# Mutational analysis of an antibody Fv against a yeast BolA-like protein

The target is a BolA-like protein from the yeast family Saccharomycetaceae. The site consists mainly of β-strands and their adjoining loops.

Target sequence: MILPLRWPVQRAATRFVRAGLRLYSVTAEESMIHEKLSKALQPKRLQVVDISGGCGSMFAIEVSSEKFKGLSIVKQHKLVNEILKDDIPRWHGLQLRTKAE

Starting Fv: VH: EVQLVESGGGLVQPGGSLRLSCAASGFTFRDFIMHWVRQAPGKGLEWVAVIIIKVDIPAYADSVKGRFTISADTSKNTAYLQMNSLRAEDTAVYYCARGRGRNSTIIGYWGQGTLVTVSS VL: DIQMTQSPSSLSASVGDRVTITCRASQDISNKLAWYQQKPGKAPKLLIYSASSLQSGVPSRFSGSGSGTDFTLTISSLQPEDFATYYCQQHYGFPFTFGQGTKVEIK

Co-folded model of the target and the binder:
């Protein structure tokens, strides 16, 4: 199943662009960034999206955390940038939405 | 079948406002990235704005920052372009466009466009 | 902003001709370039993405090449339906700028 493998279990690899039917999956980098931010910020909401079509070069991230309380938007963004300081140099775009919750 | 239908174009005076709509069907709207691209009469294409719907994050061309707002309503499968403080140079056919695949900024599908004319 | 410059602005060609259109970026954009075709009164149509990847349903006479700053769209044997205006667009980073267009006309 899923693992939610939970669909009526087909055996094609889910990452094949050609396969079409199950074209999308969370990329390894999306998962790694999600895990890193989860650990650092204990977010109430977190979404990490590779918007370069899976190339790992542009990301959009929504994150809300109580750790942002009392911080300006600029400082909230700086905190995320510090957490991702070893990752961001590989990217040529990051669109970021932060919220204190 | 992917369909994108723009509406809301028309004649407006300089300094006025107009809201364009892009009704989308044939795909899971939330999972895609929507763009607005414009083309002045007899001129080339100019990228205007994008919305990453899943996370509700927009981005804009410098020529429209502060005046235009892109948004999306997932309950209506519709993207919007709110245009304020319109100028003569905003006169164009406005296309909505969708990413070629899930979470992709590469434009793959286009609507047929709606004309906005900004004139006294 | 990344400026995209197309060359030539227009060209005249006959059916069967090999046509080459170039696009130059003001900075390195890797392979993040798309090509679009637009016929009068119609919306643009995606031909090529990621410099050389052919969009589904696009005839194989269309091909793209290049990386970094210099890119080429080639039509190996021009057909009557290929008379149109062609645009490049970088999808490397915001804002996603277009070239000014190349009009391909019948000789």
């Amino acid at each position: 199943m899923i693992l939610p493998l939970r669909w009526p279990v087909q055996r094609a690899a889910t990452r094949f662009v050609r396969a079409g039917l199950r074209l999308y999956s969370v990329t390894a980098e999306e998962s790694m960034i999600h895990e890193k931010l989860s650990k650092a910020l204990q977010p109430k909401r977190l979404q990490v999206v590779d918007i370069s079509g899976g190339c790992g070069s542009m990301f959009a991230i929504e994150v809300s955390s109580e750790k942002f309380k009392g911080l300006s938007i600029v400082k909230q963004h700086k905190l995320v940038n510090e957490i991702l300081k070893d990752d961001i140099p590989r990217w040529h775009g990051l669109q970021l939405r932060t919220k204190a919750e | 079948e992917v369909q994108l239908v723009e509406s809301g174009g028309g004649l407006v005076q300089p300094g006025g406002s107009l809201r364009l709509s892009c009704a989308a069907s044939g795909f899971t709207f939330r999972d895609f990235i929507m763009h607005w691209v414009r083309q002045a009469p007899g001129k080339g294409l100019e990228w205007v704005a994008v919305i990453i719907i899943k996370v509700d994050i927009p981005a804009y061309a410098d020529s429209v920052k502060g005046r235009f707002t892109i948004s999306a309503d997932t309950s209506k499968n519709t993207a919007y372009l709110q245009m304020n403080s319109l100028r003569a140079e905003d006169t164009a056919v406005y296309y909505c466009a969708r990413g070629r695949g899930r979470n992709s900024t590469i434009i793959g599908y286009w609507g047929q466009g709606t004309l906005v004319t900004v004139s006294s | 902003d990344i400026q995209m410059t197309q060359s030539p602005s227009s060209l005249s060609a006959s059916v069967g001709d090999r046509v080459t259109i170039t696009c130059r970026a003001s900075q390195d954009i890797s392979n993040k370039l798309a090509w679009y075709q637009q016929k009068p009164g119609k919306a643009p149509k995606l031909l090529i993405y990621s410099a050389s990847s052919l969009q589904s349903g696009v005839p194989s006479r269309f091909s793209g090449s290049g990386s970094g700053t210099d890119f080429t769209l080639t039509i190996s044997s021009l057909q009557p339906e290929d008379f149109a205006t062609y645009y490049c667009q970088q999808h490397y980073g915001f804002p996603f700028t277009f070239g000014q267009g190349t009009k391909v006309e019948i000789k």

All structures and outcomes here reflect a computational prediction of the interface, not a laboratory measurement. Antibody residues carry the prefix H: (heavy) or L: (light), and unprefixed residues are the target's. Numbering is sequential along each chain.

In the starting design, H:Ile33, H:Ile52, H:Thr105 and L:Phe94 surround target Ile51. CDR-H2 also reaches Gln47, Glu62 and the Gln95–Arg97 strand, while CDR-L3 meets Met58 and His92. Each variant is compared with its parent, the best design so far, which is replaced only where stated.

## H:I57V/L:Y92N

H:I57V/L:Y92N is predicted to diminish binding greatly. In the parent, H:Ile57 lies across Gln95, Leu96 and Arg97, and L:Tyr92 rests against His92 with a backbone hydrogen bond. Both replacements are smaller and may cover less surface, but the variant cannot be placed reliably.

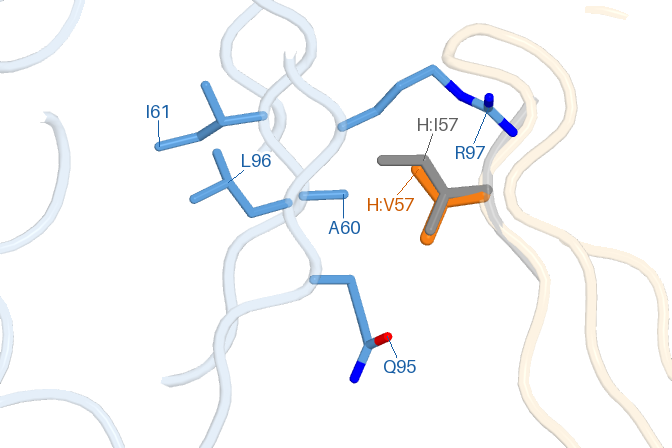
H:I57V, overlaid on the parent pose near target Gln95, Leu96 and Arg97, with the old side chain gray, the new orange and target residues blue. Here and below, any dashes link polar atoms that lie close in one sampled model; only those that persist from model to model count as bonds in the text.

## H:K54Y/H:R102T

Predicted binding falls sharply with H:K54Y/H:R102T. The parent's H:Lys54 makes a backbone hydrogen bond to Gln47, and H:Arg102 contacts Tyr24. Threonine may be too short to reach that ring, although no dependable pose is available to check.

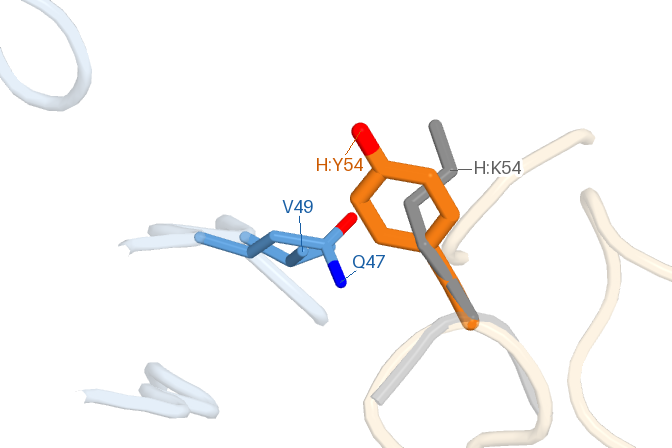
H:K54Y, overlaid on the parent pose beside target Gln47 and Val49.

## H:I52R/H:R102L

H:I52R/H:R102L strongly diminishes modelled binding and leaves the pose uncertain. H:Ile52 sits against Ile51 and Ala60, a nonpolar patch that probably accommodates a long, charged arginine poorly. Altering the Tyr24 contact at H:102 may also contribute.

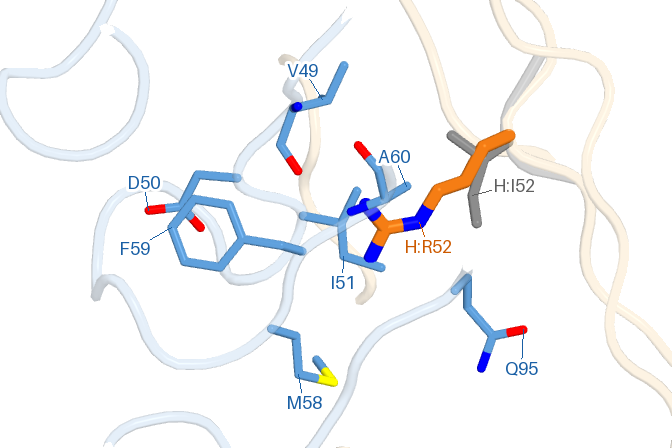
H:I52R, overlaid on the parent pose near target Ile51, Met58 and Ala60.

## H:R102K/L:G93S

H:R102K/L:G93S leaves predicted binding about level. The Fv adopts a different pose, in which H:Lys102 lacks arginine's Tyr24 contact and has no stable partner. L:Ser93 meets Thr27, whereas glycine only grazed Met58. The result says little about tolerance within the original pose.

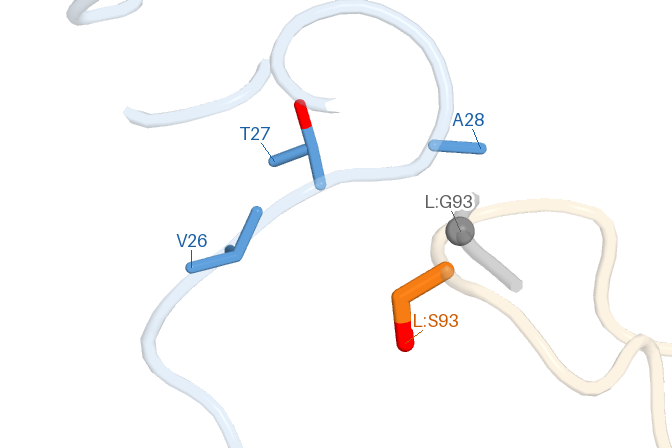
L:G93S near target Val26, Thr27 and Ala28, with the parent overlaid on the new pose.

## L:F94V

A large predicted loss of binding follows L:F94V, and no reliable pose emerges. The parent's phenylalanine spans Ile51 and Gln95, a reach that short, β-branched valine probably cannot match.

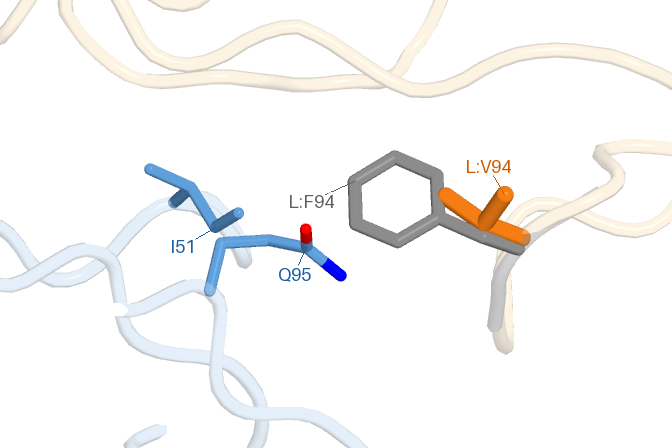
L:F94V, overlaid on the parent pose beside target Ile51 and Gln95.

## H:R30L/H:K54Q

H:R30L/H:K54Q is predicted to boost binding and becomes the parent. H:Gln54 keeps the backbone hydrogen bond to Gln47, adds a side-chain bond to it and lies against Val49. H:Leu30 brushes Arg22, where H:Arg30 had no stable contact. Elsewhere, H:Asp31 gains a salt bridge with Arg22, and H:Ile57 reaches Ala60. Amide pairing and reduced positive charge near Arg22 are both plausible causes, but neither mutation is tested alone.

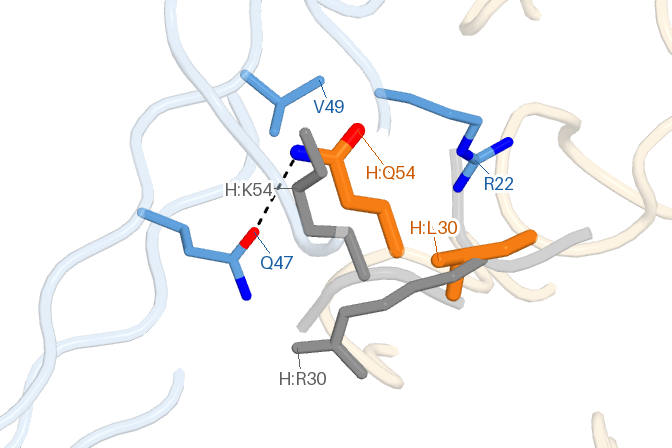
H:R30L/H:K54Q with target Arg22, Gln47 and Val49.

## H:A59P/H:R102Y

With H:A59P/H:R102Y, computed binding drops steeply and the pose is unresolved. In the parent, H:Ala59 only skims Gln95, while H:Arg102 leans on Tyr24. Proline could distort the CDR-H2 backbone, or a rigid tyrosine could fit poorly where flexible arginine lay.

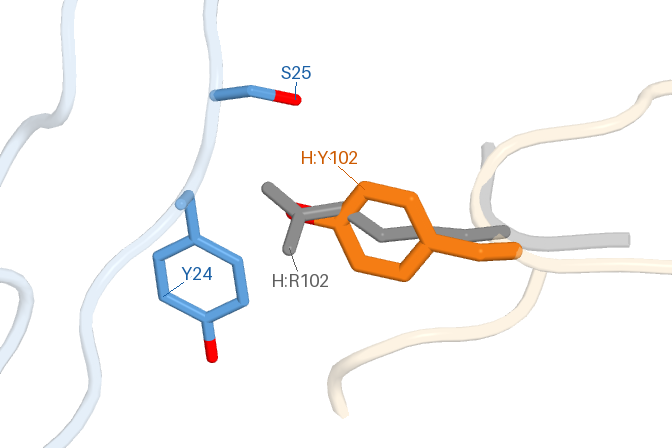
H:R102Y, overlaid on the parent pose near target Tyr24 and Ser25.

## H:V55H/L:Y92S

H:V55H/L:Y92S is expected to diminish binding severely. H:Val55 nestles against Gln47 and Glu62 and forms a backbone hydrogen bond to Arg97. Histidine may crowd this space, and serine removes the ring that met His92. Without a trustworthy pose, both explanations remain tentative.

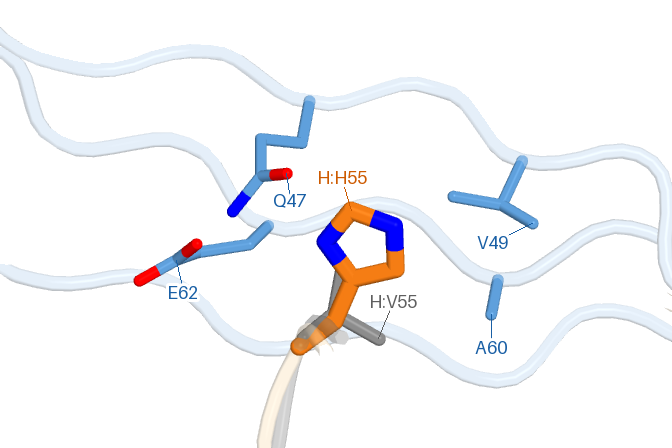
H:V55H, overlaid on the parent pose near target Gln47 and Glu62.

## H:L30E/H:D56G

Modelled binding is far weaker for H:L30E/H:D56G, which has no well-defined pose. Glycine removes the carboxylate that pairs H:Asp56 with Arg97 and may loosen the loop. Glutamate introduces a charge where H:Leu30 lightly touched Arg22, so the cause is ambiguous.

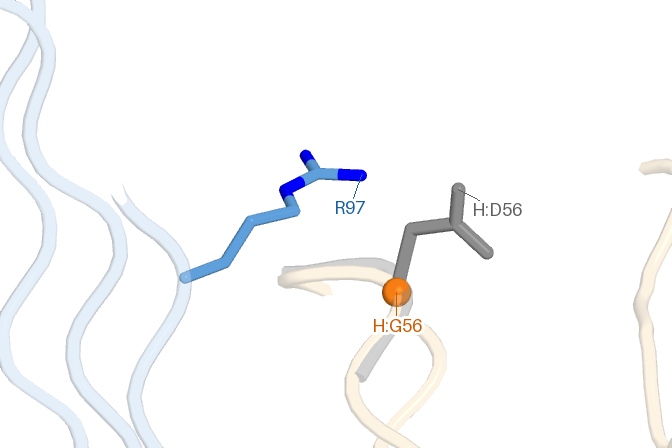
H:D56G, overlaid on the parent pose beside target Arg97.

## H:S104V

H:S104V greatly diminishes predicted binding, and the Fv cannot be positioned with confidence. The serine's marginal contact with Ile51 does not explain this. A branched side chain may disturb the shape of CDR-H3.

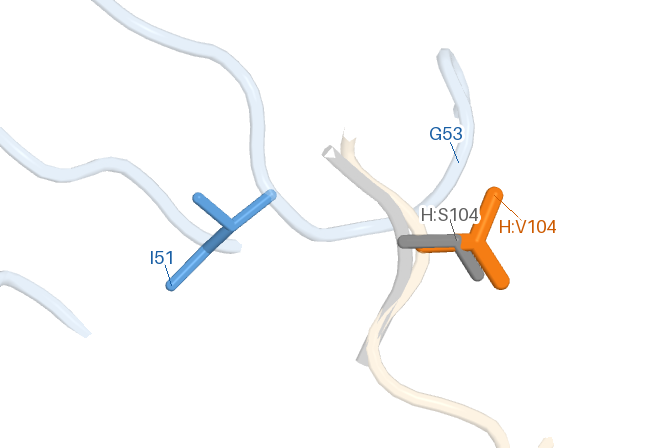
H:S104V, overlaid on the parent pose near target Ile51 and Gly53.

## H:D31V

H:D31V boosts predicted binding and is carried forward. Valine gives up the Arg22 salt bridge and settles against Tyr24, suggesting that nonpolar contact is worth more here than a charge pair. H:Arg102 also gains a hydrogen bond to the Ser25 backbone, while H:Ile57 loses contact with Ala60.

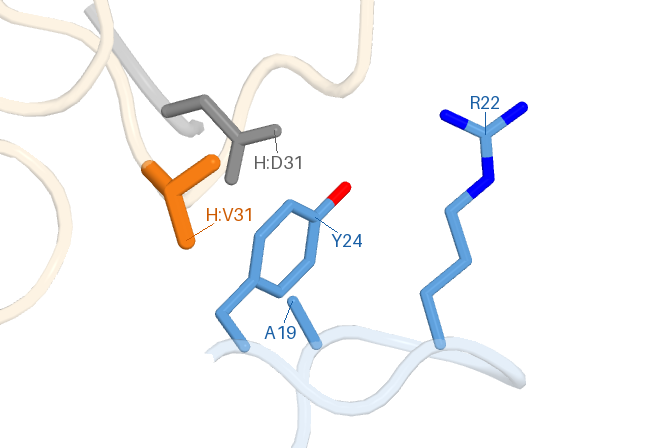
H:D31V with target Ala19, Arg22 and Tyr24.

## H:T28I

H:T28I is predicted to diminish binding. Threonine contacts Ala19, whereas isoleucine finds no lasting partner. This edge of the site appears to suit the smaller, hydroxyl-bearing side chain.

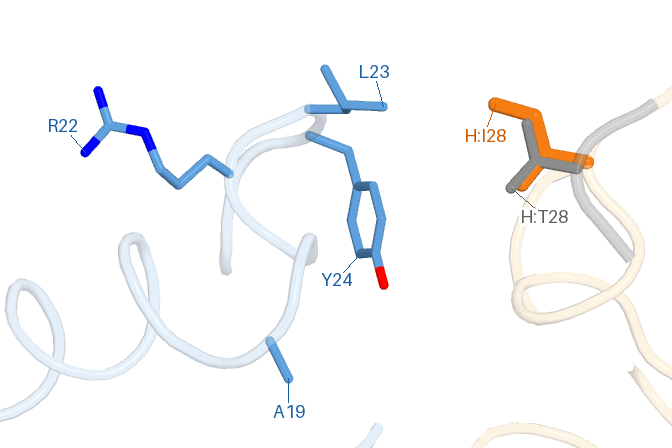
H:T28I with target Ala19, Arg22 and Tyr24.

## H:D56N/H:T105V

Predicted binding rises with H:D56N/H:T105V, making this variant the parent. H:Val105 loses threonine's side-chain hydrogen bond to the Ile51 backbone but keeps the main-chain pairing and packing. A methyl in place of the hydroxyl may better suit Ile51. By this stage H:Asp56 only grazes Arg97, as does asparagine, so little contact is at stake there. The separate contributions are unknown.

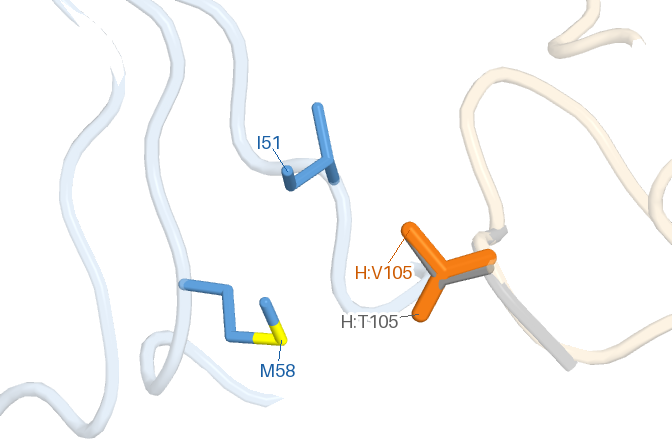
H:T105V with target Ile51 and Met58.

## L:F94L/L:F96L

Computed binding is essentially unchanged by L:F94L/L:F96L, and the parent stands. L:Leu94 retains Gln95 but loses Ile51 and Met58, and L:Leu96 no longer holds Met58. These losses do not explain the neutral outcome, which suggests that neither ring is indispensable.

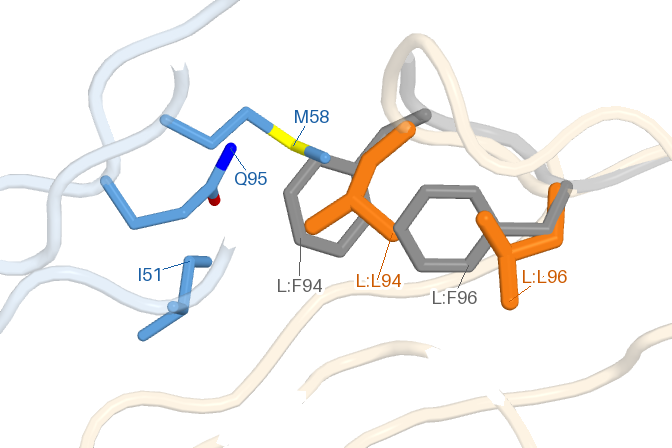
L:F94L/L:F96L with target Ile51, Met58 and Gln95.

## L:G93R/L:F96L

L:G93R/L:F96L is predicted to diminish binding drastically, with no credible pose. In the parent, L:Gly93 skims Met58 and L:Phe96 presses against it. Because L:F96L is tolerated alongside L:F94L, arginine's bulk or charge is the likelier cause, though it is not isolated.

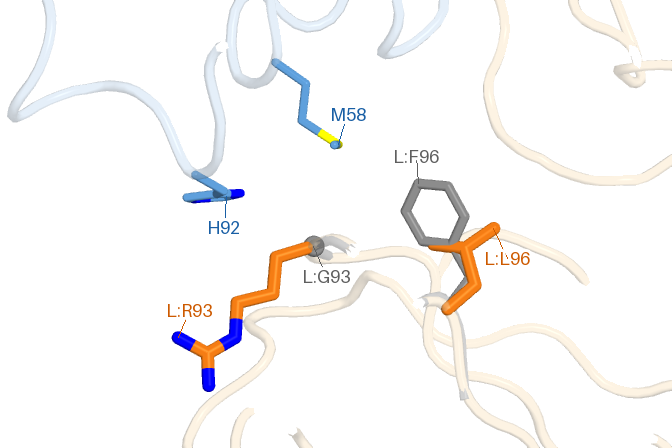
L:G93R/L:F96L, overlaid on the parent pose near target Met58 and His92.

## H:I52L

Modelled binding declines with H:I52L. Leucine still meets Ile51 but exchanges Ala60 for Gln95. Since the two side chains are isomers, shape probably matters here in addition to hydrophobicity.

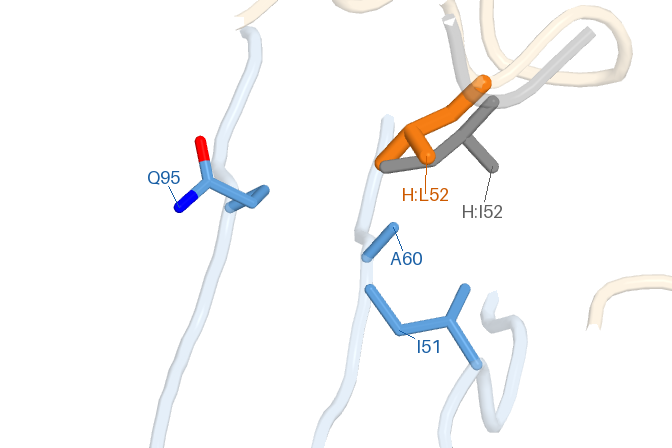
H:I52L with target Ile51, Ala60 and Gln95.

## H:I33L/L:F94L

H:I33L/L:F94L diminishes expected binding. H:Leu33 preserves the Ile51 contact, but L:Leu94 keeps only Gln95, leaving Ile51 and Met58. H:Ile52 gains Gln95 and H:Val105 gains Met58, while H:Thr28 and H:Leu30 lose Ala19. Repacking at the centre may therefore displace the CDR-H1 edge.

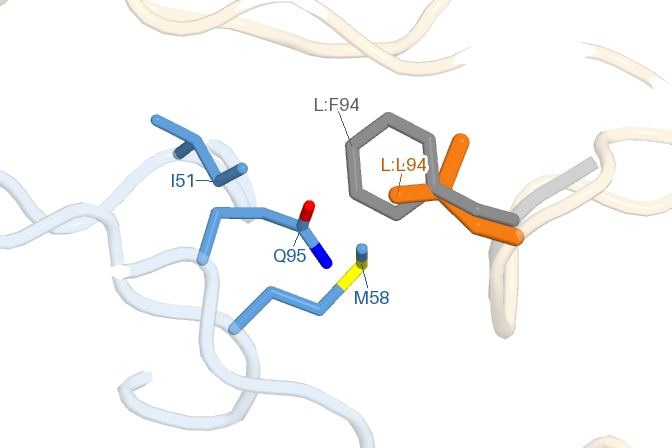
L:F94L with target Ile51, Met58 and Gln95.

## H:Q54M/H:N56Q

For H:Q54M/H:N56Q, the prediction is diminished binding. Methionine keeps the Val49 contact and the backbone bond to Gln47 but lacks glutamine's side-chain hydrogen bond. H:Leu30 also loses Ala19, and H:Arg102 loses its bond to Ser25. H:Gln56 turns a glancing contact with Arg97 into a backbone hydrogen bond, which apparently does not compensate.

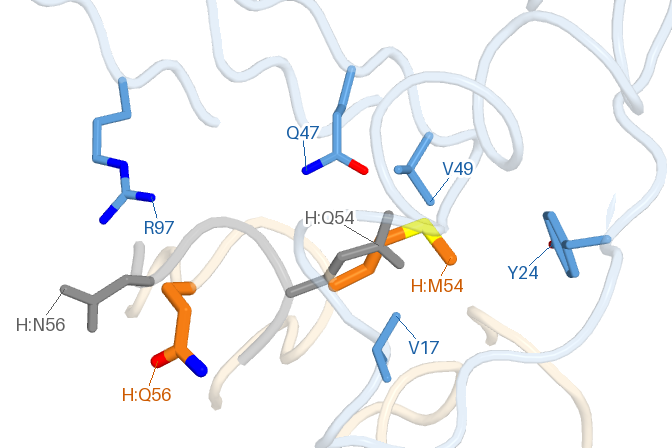
H:Q54M/H:N56Q with target Gln47, Val49 and Arg97.

## Final design and preferences of the site

The best design carries H:R30L/H:D31V/H:K54Q/H:D56N/H:T105V. Its interface is modelled with confidence, and its predicted binding is far stronger than that of the start.

Final Fv: VH: EVQLVESGGGLVQPGGSLRLSCAASGFTFLVFIMHWVRQAPGKGLEWVAVIIIQVNIPAYADSVKGRFTISADTSKNTAYLQMNSLRAEDTAVYYCARGRGRNSVIIGYWGQGTLVTVSS VL: DIQMTQSPSSLSASVGDRVTITCRASQDISNKLAWYQQKPGKAPKLLIYSASSLQSGVPSRFSGSGSGTDFTLTISSLQPEDFATYYCQQHYGFPFTFGQGTKVEIK

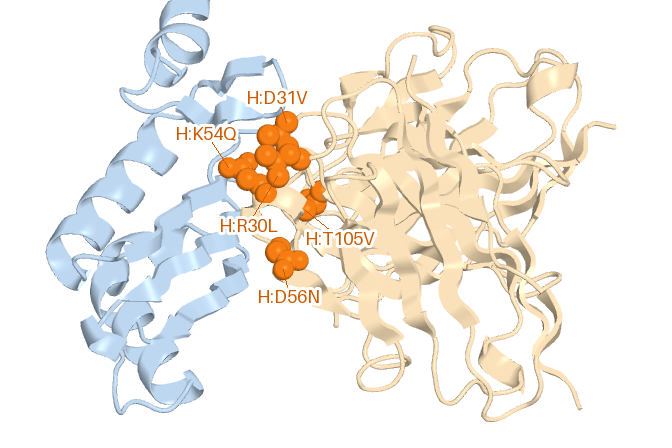
The final complex, with the target pale blue, the Fv pale orange and side chains that differ from the start as orange spheres.

The predictions favor a closely fitted nonpolar cluster around target Ile51, formed by H:Ile33, H:Ile52, H:Val105 and L:Phe94, with main-chain pairing at H:105. Beside it, they favor an amide at H:54 for Gln47 and branched aliphatic residues at H:55 and H:57 against Glu62 and Gln95–Arg97, respectively. At the Ala19/Tyr24 edge, the preferred set is a small polar H:Thr28, nonpolar H:Leu30 and H:Val31, and a long H:Arg102 reaching the Ser25 backbone. CDR-L3 aromatics cover Met58 and His92, although paired leucines at L:94 and L:96 are tolerated.

The single mutations disfavored by the predictions are L:F94V, H:S104V and, less severely, H:I52L and H:T28I. Paired mutations argue more tentatively against arginine at H:52 or L:93, glycine at H:56, proline at H:59, and small replacements for L:Tyr92.